# Substitutions in a minibinder against 4-oxalocrotonate tautomerase

Target, 4-oxalocrotonate tautomerase: MPFVRTSVRKGTSQDRKSQIVAGVHQALIEAIGMPEDELFNMVAEYEPGDFFYDRTFNGIARSDDLVVLEITLRRGRSDAMKRTLYASIASRLEEAGISPKDVFIFMHENDYSDWSVGNGAFAMAIVQQRGSDT

Starting minibinder, 65 residues: SETERYIEESLGKAKNEEEALAIFHRLSREIVRANPDKKTADRYYAAAAQTLRRRLRVLDALAAQ

The predicted pose of the binder on its target:
């Protein structure tokens, strides 16, 4: 159940936003086994006066086309899976014409007990039921 | 398949993470160029990603020795 918040500059075309969403979705499927029919990605646009970032942080030159990806997911993925995800995102977004230097990713990890995905239901209870059905 | 074997052999040559990432990015571009059918390209992207993950595990293990 990864949930993505995507931040881009104002004026990013709808086609580019769709390509970013699709590329991140495919990377999540490929790298961490996200089910293909699960898609959670909210895209926010920022005016130049509301979008501040270091253009050279860590020696990486960033343009006006910076894409910030906040990815919330449950703990348990290995460092190798996370590094694979970052590489897959970079490649998929490069396919969409976005420089890898303009892809900024950070993750929030939590537990099933931190999710209620509807009806006030405790997501951990759903997982425990599925586990006991095996 | 021959393409999946090529992916495995290419990434198997990586001696460190920097090389593995460079090979993966090259493979990704080749996959897109060679496979205009999206379903086929996505299949080979997935194979490349899984192979990269496995190679990174091997490289991490070697670095820990």
């Amino acid at each position: 159940m990864p949930f993505v918040r995507t931040s881009v500059r104002k004026g990013t075309s709808q086609d580019r936003k769709s390509q970013i969403v699709a590329g991140v979705h495919q990377a999540l499927i490929e790298a961490i086994g996200m089910p293909e029919d699960e898609l959670f990605n909210m895209v926010a646009e920022y005016e130049p006066g509301d979008f501040f970032y270091d253009r050279t942080f860590n020696g990486i030159a960033r343009s006006d086309d910076l894409v910030v990806l906040e990815i919330t997911l449950r703990r348990g993925r290995s460092d190798a899976m996370k590094r694979t995800l970052y590489a897959s995102i970079a490649s998929r977004l490069e396919e969409a014409g976005i420089s890898p230097k303009d892809v900024f990713i950070f993750m929030h990890e939590n537990d099933y007990s931190d999710w209620s995905v509807g009806n006030g239901a405790f997501a951990m209870a759903i997982v425990q039921q599925r586990g006991s059905d095996t | 398949s021959e393409t999946e074997r090529y992916i495995e052999e290419s990434l198997g040559k990586a001696k460190n993470e920097e090389e593995a990432l460079a090979i993966f990015h090259r493979l990704s571009r080749e996959i897109v160029r060679a496979n205009p059918d999206k379903k086929t390209a996505d299949r080979y992207y997935a194979a490349a990603a899984q192979t990269l993950r496995r190679r990174l595990r091997v490289l991490d293990a070697l670095a820990a020795q």

The site is mostly helical. It follows the target from A80 to E95 and includes E30 from another helix. Small side chains such as T84, A87 and S91 occupy its middle, with R83 toward one end and R92, E94 and E95 at the other. The binder meets this surface with its second and third helices.

All structures here are computer models, and all effects on binding are predicted from them rather than measured. Each substitution is made in the working design, the best so far, which is initially the starting sequence.

## 1. V32K

Binder V32, in helix 2, rests against target E95. Lysine here is predicted to be tolerated, and the working design stays as it is. K32 still lies against E95 but forms no salt bridge, which may be why the added charge brings no benefit.

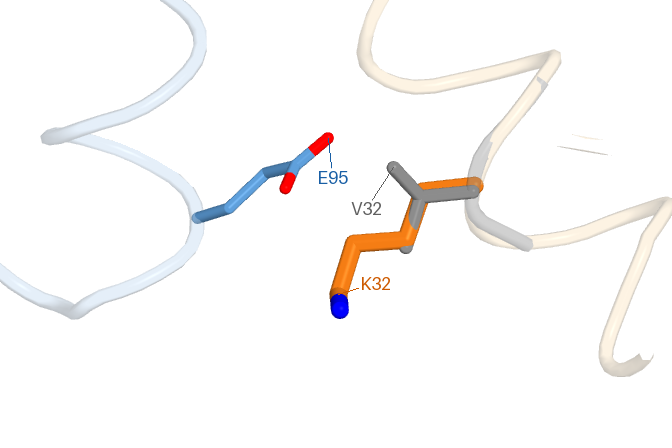
V32K beside target E95, with the old side chain in gray, the new one in orange and the target in blue. Here and below, any dashes link polar atoms that lie close in one sampled model; the discussion ignores those that don't recur across predictions.

## 2. V32Y

The same valine, in contact with target E95, now becomes tyrosine. Predicted binding is much weaker, so V32 stays. The variant cannot be placed reliably on the target. Since flexible lysine is accepted, the difficulty may be the bulk of a rigid ring.

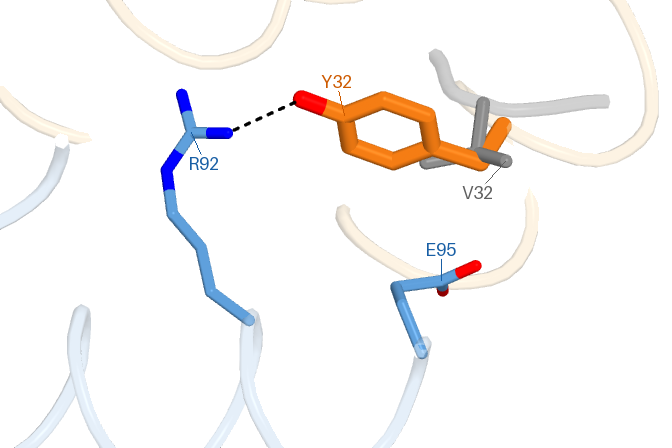
V32Y with target R92 and E95.

## 3. Y45R

Binder Y45, in helix 3, lies against target E30 and R92 and is replaced by arginine. Predicted binding is greatly improved, and this becomes the working design. R45 forms a salt bridge with target E95 and a hydrogen bond to S91, while still touching R92. Binder D42 also loses its close approach to the like-charged target E30. The new polar links probably outweigh the cost of bringing two arginines together.

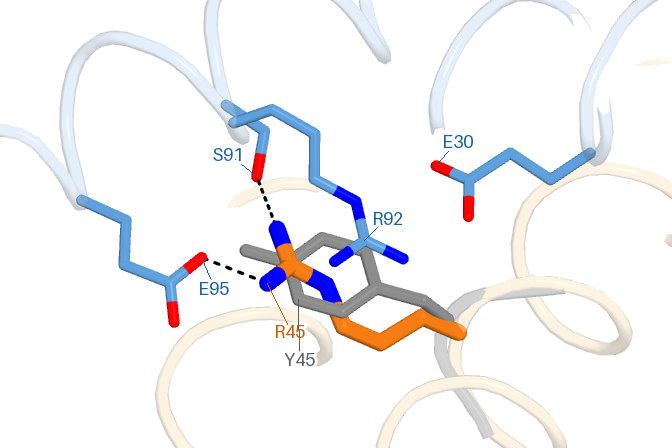
Y45R among target E30, S91, R92 and E95.

## 4. D60L

Binder D60, late in helix 3, forms a salt bridge with target R83. With leucine in its place, predicted binding is reduced, and D60 is kept. L60 touches target D79, A80 and R83, and binder L56 gains contact with A80, but this packing apparently does not make up for the lost charge pair.

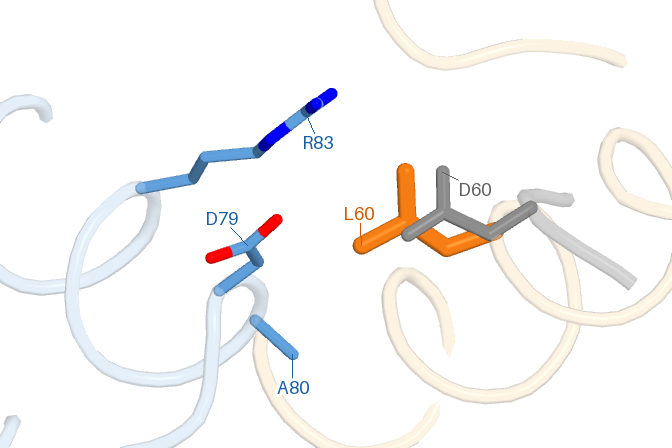
D60L near target D79, A80 and R83.

## 5. D42Q

Glutamine replaces binder D42, a helix 3 residue paired with target R92 in a salt bridge. The substitution is predicted to be highly damaging and is not retained. Q42 hydrogen-bonds to R92, and binder K38 no longer sits close to that positive charge. Even so, a neutral amide seems a poor replacement, perhaps because the acid also offsets the charges of binder R45 and target R92.

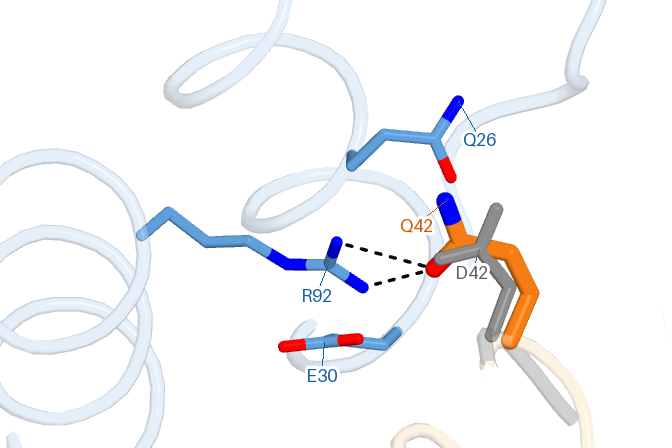
D42Q with target Q26, E30 and R92.

## 6. L56D

Binder L56, in helix 3, leans on target R83 and is changed to aspartate. Predicted binding is sharply reduced, and leucine remains. No dependable bound arrangement emerges. Although aspartate can pair with arginine, this position probably needs nonpolar surface against the hydrocarbon part of that side chain.

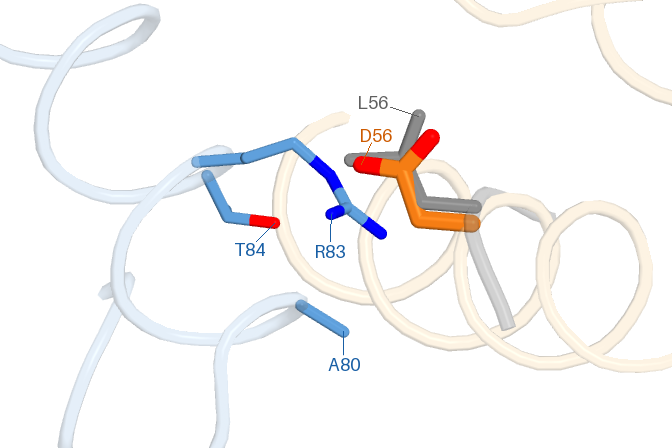
L56D beside target A80, R83 and T84.

## 7. R45Q

Binder R45, which engages target S91, R92 and E95, becomes glutamine. Predicted binding is far weaker, so the working design keeps arginine. Q45 hydrogen-bonds to R92 and E95 but lacks the salt bridge and the bond to S91. Hydrogen bonds from binder S28 to target S91 and from binder Q50 to the target E30 backbone also disappear, while binder H25 trades packing for a hydrogen bond at S91. The shorter, neutral side chain seems unable to sustain the same network.

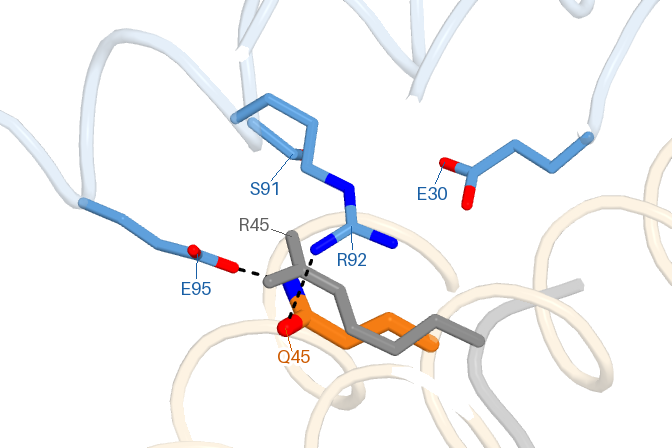
R45Q with target E30, S91, R92 and E95.

## 8. R53N

Binder R53, in helix 3, lies across target A80, M81 and T84. Asparagine leaves predicted binding essentially unchanged and is not carried forward. N53 contacts only T84, through packing and a hydrogen bond involving the backbone. That bond may offset the lost packing, and the positive charge appears dispensable.

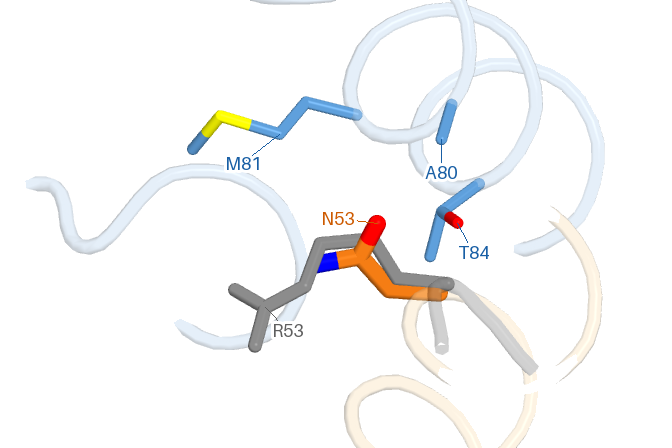
R53N near target A80, M81 and T84.

## 9. R45D

This design reverses the charge of binder R45, the salt-bridge partner of target E95 and a neighbor of S91 and R92. The change is predicted to be severely damaging and is dropped. Its modelled placement is too uncertain to assign contacts, but a short acid would forfeit the salt bridge and could repel E95.

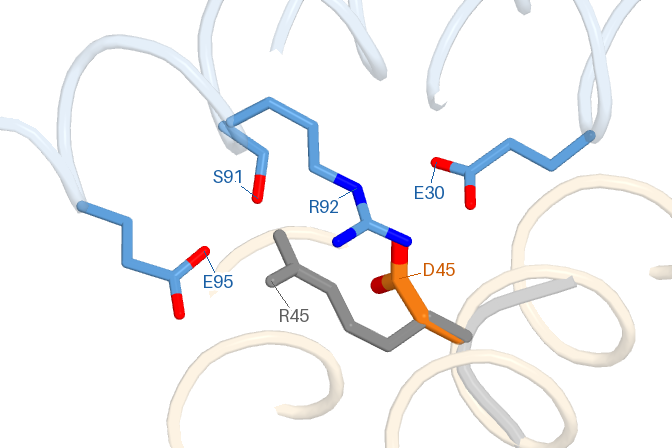
R45D laid onto the earlier design's pose, with target E30, S91, R92 and E95.

## 10. S28D

Binder S28, in helix 2, hydrogen-bonds to target S91. With aspartate there, predicted binding is much weaker, and serine stays. The model finds no convincing way to seat this variant. A larger, charged group may be hard to accommodate where a small hydroxyl fits between the helices.

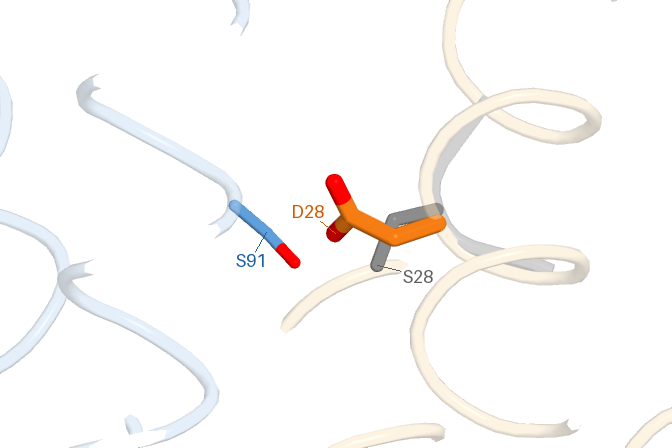
S28D beside target S91.

## 11. L56Y

Tyrosine takes the place of binder L56 against target R83. Predicted binding is reduced, and the substitution is set aside. Y56 touches target A80 as well as R83. Contacts shift elsewhere too: binder L21 meets target A87, binder H25 moves from A87 to A90, and binder R45 bonds to the target S91 backbone. The larger ring may nudge the binder into a less favorable fit despite the added contacts.

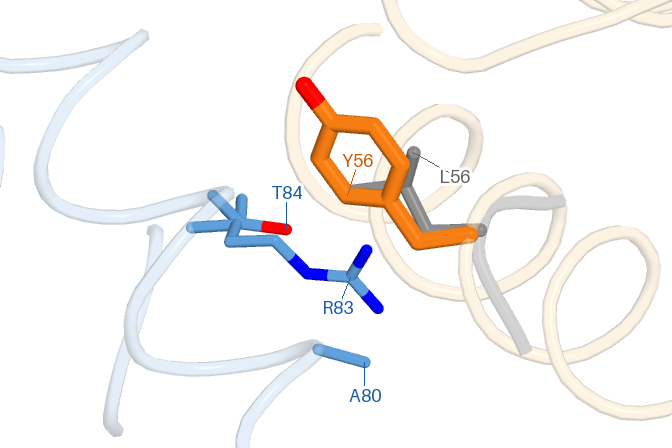
L56Y with target A80, R83 and T84.

## 12. R45K

Lysine preserves the charge of binder R45, which contacts target S91, R92 and E95. Predicted binding is greatly reduced, and R45 is retained. K45 keeps the E95 salt bridge and the contact with R92 but has no hydrogen bond to S91. Charge alone thus seems insufficient, and arginine's broad guanidinium group probably matters because it reaches both E95 and S91.

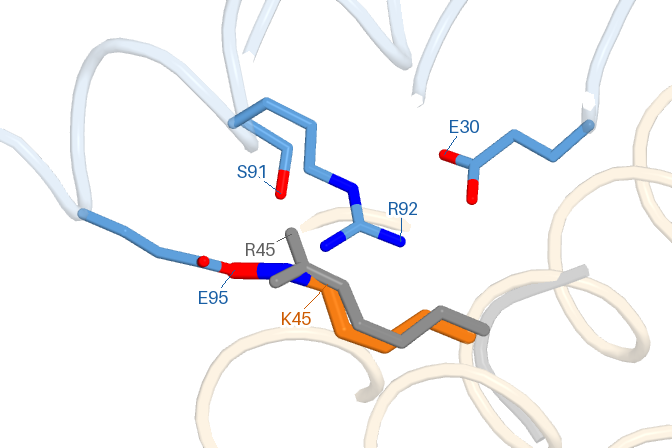
R45K among target E30, S91, R92 and E95.

## 13. D60Q

Binder D60, salt-bridged to target R83, is changed to glutamine. This is predicted to be strongly damaging, so aspartate stays. Q60 only grazes target D79, A80 and R83, and binder Q50 loses its hydrogen bond to the target E30 backbone. Glutamine offers neither aspartate's charge nor leucine's packing, which could explain the size of the loss.

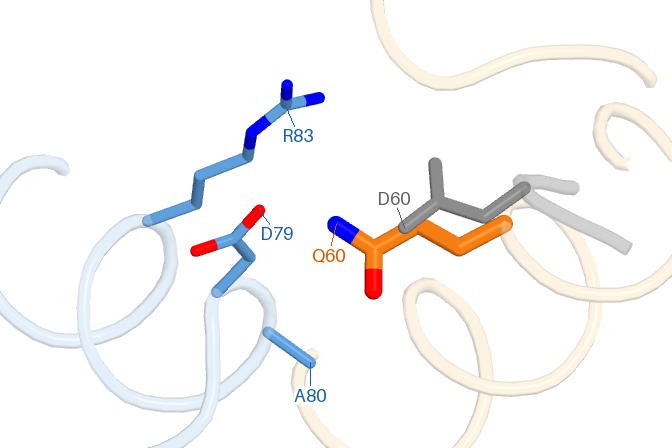
D60Q near target D79, A80 and R83.

## 14. R53I

Isoleucine replaces binder R53 over target A80, M81 and T84. The substitution is predicted to be advantageous and joins Y45R in the working design. I53 keeps those contacts and also reaches target A31, while binder L56 gains contact with target A80. A branched hydrocarbon likely suits this largely nonpolar patch better than arginine or asparagine does.

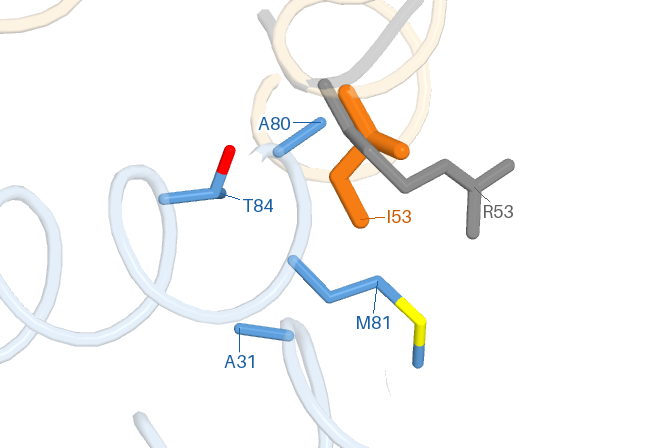
R53I with target A31, A80, M81 and T84.

## 15. H25K

Binder H25, in helix 2, sits against target A87 and S91. Predicted binding is about the same with lysine, and the working design keeps histidine. K25 gives up that packing and merely brushes target E94, suggesting that the histidine's contacts are not essential.

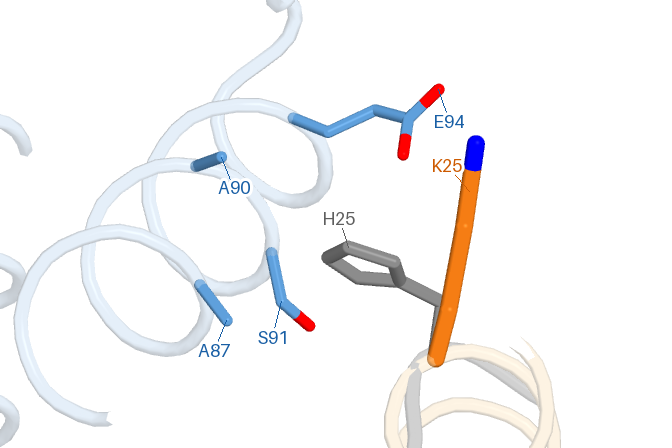
H25K near target A87, A90, S91 and E94.

## 16. H25Y

Binder H25, against target A87 and S91, is next exchanged for tyrosine. The change is predicted to be tolerated but is not adopted. Y25 covers the same target residues, so one ring appears to serve about as well as the other.

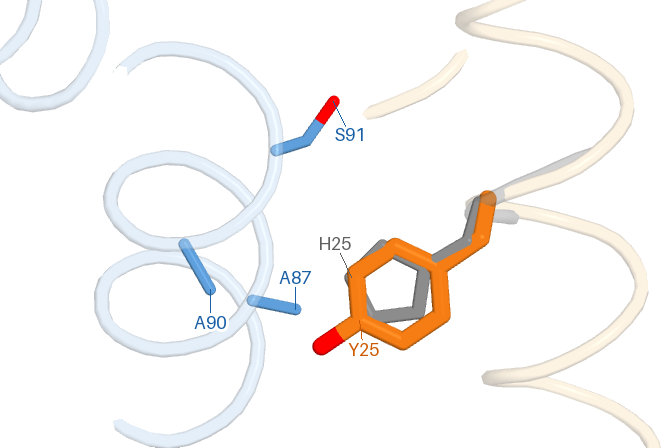
H25Y beside target A87, A90 and S91.

## 17. H25D

Aspartate is placed where binder H25 meets target A87 and S91. Predicted binding is far weaker, and histidine remains. The modelled complex is unreliable, leaving no contacts to interpret. Because lysine and tyrosine are both accepted, the negative charge is a plausible cause, perhaps through repulsion from target E94.

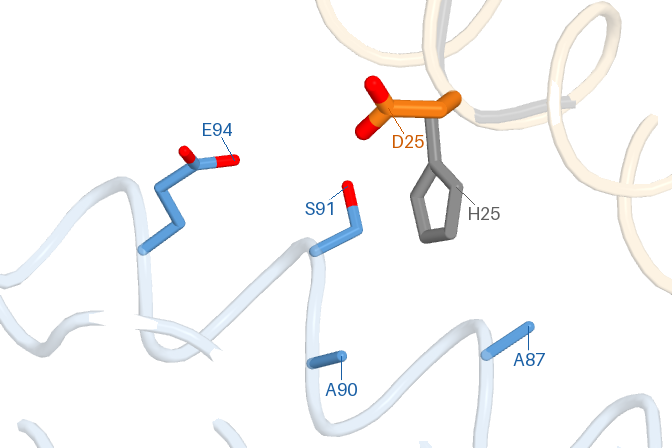
H25D laid onto the earlier design's pose, with target A87, A90, S91 and E94.

## 18. F24L

Binder F24, in helix 2, covers target A87 and S88 and is shortened to leucine. Predicted binding is weaker, so phenylalanine is kept. L24 scarcely reaches A87, and binder H25 loses its packing against target A87 and S91. New contacts form, a hydrogen bond from H25 to target E94 and packing of binder A46 against target E30. The larger ring is probably needed to fill the space above the target's small side chains.

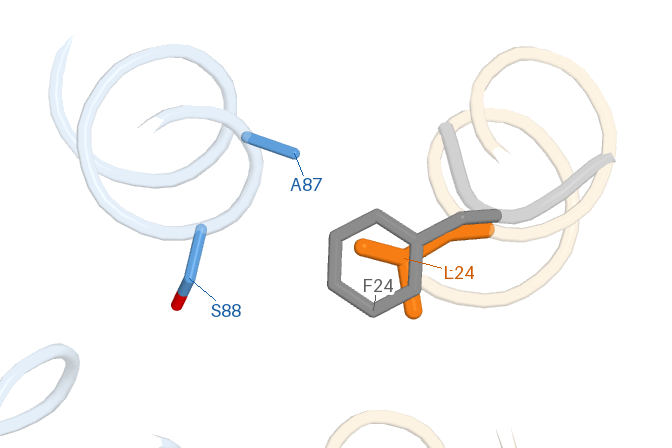
F24L with target A87 and S88.

## 19. E17L

Binder E17, in helix 2, lies along target R83 and forms a salt bridge with it. Leucine is predicted to be damaging, and E17 stays. L17 preserves the packing without the charge pair, which points to the salt bridge as the useful part of the contact.

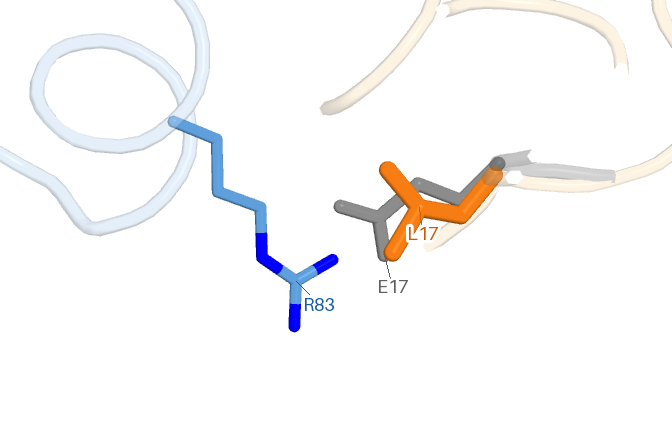
E17L beside target R83.

## The final design and what the target favors

The best design carries Y45R and R53I. Its predicted binding is much stronger than that of the start, and its interface is modelled with confidence.

Final sequence: SETERYIEESLGKAKNEEEALAIFHRLSREIVRANPDKKTADRYRAAAAQTLIRRLRVLDALAAQ

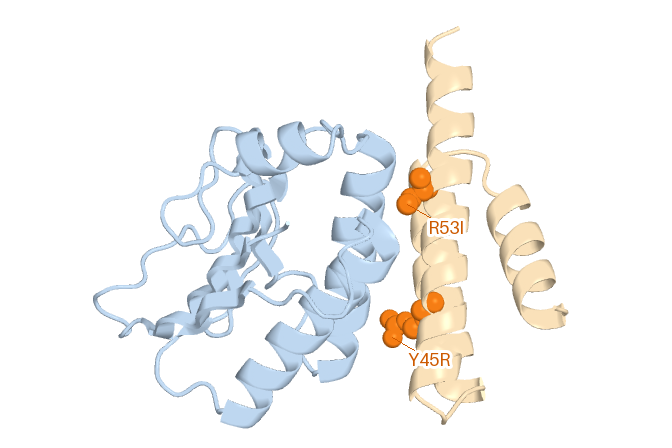
The whole final complex, with the target in pale blue, the binder in pale orange and the side chains that differ from the start as orange spheres.

The predictions favor matched charges at both ends of the site. At one end, binder E17 and D60 pair with target R83. At the other, binder D42 pairs with target R92, while binder R45 links target E95 and S91. The neutral replacements tried for these acids all weaken predicted binding, and at position 45 even lysine cannot stand in for arginine.

Between the ends, the models prefer side chains that fit the target's small residues closely. On the binder, that means phenylalanine at 24 over target A87 and S88, serine at 28 beside target S91, isoleucine at 53 against the patch around target A31 and M81, and leucine at 56 against target A80 and R83.

Binder positions 25 and 32 allow some variation, with lysine tolerated at either and tyrosine at 25. The predictions argue against aspartate at 25, 28, 45 or 56, tyrosine at 32 or 56, and shrinking F24 to leucine.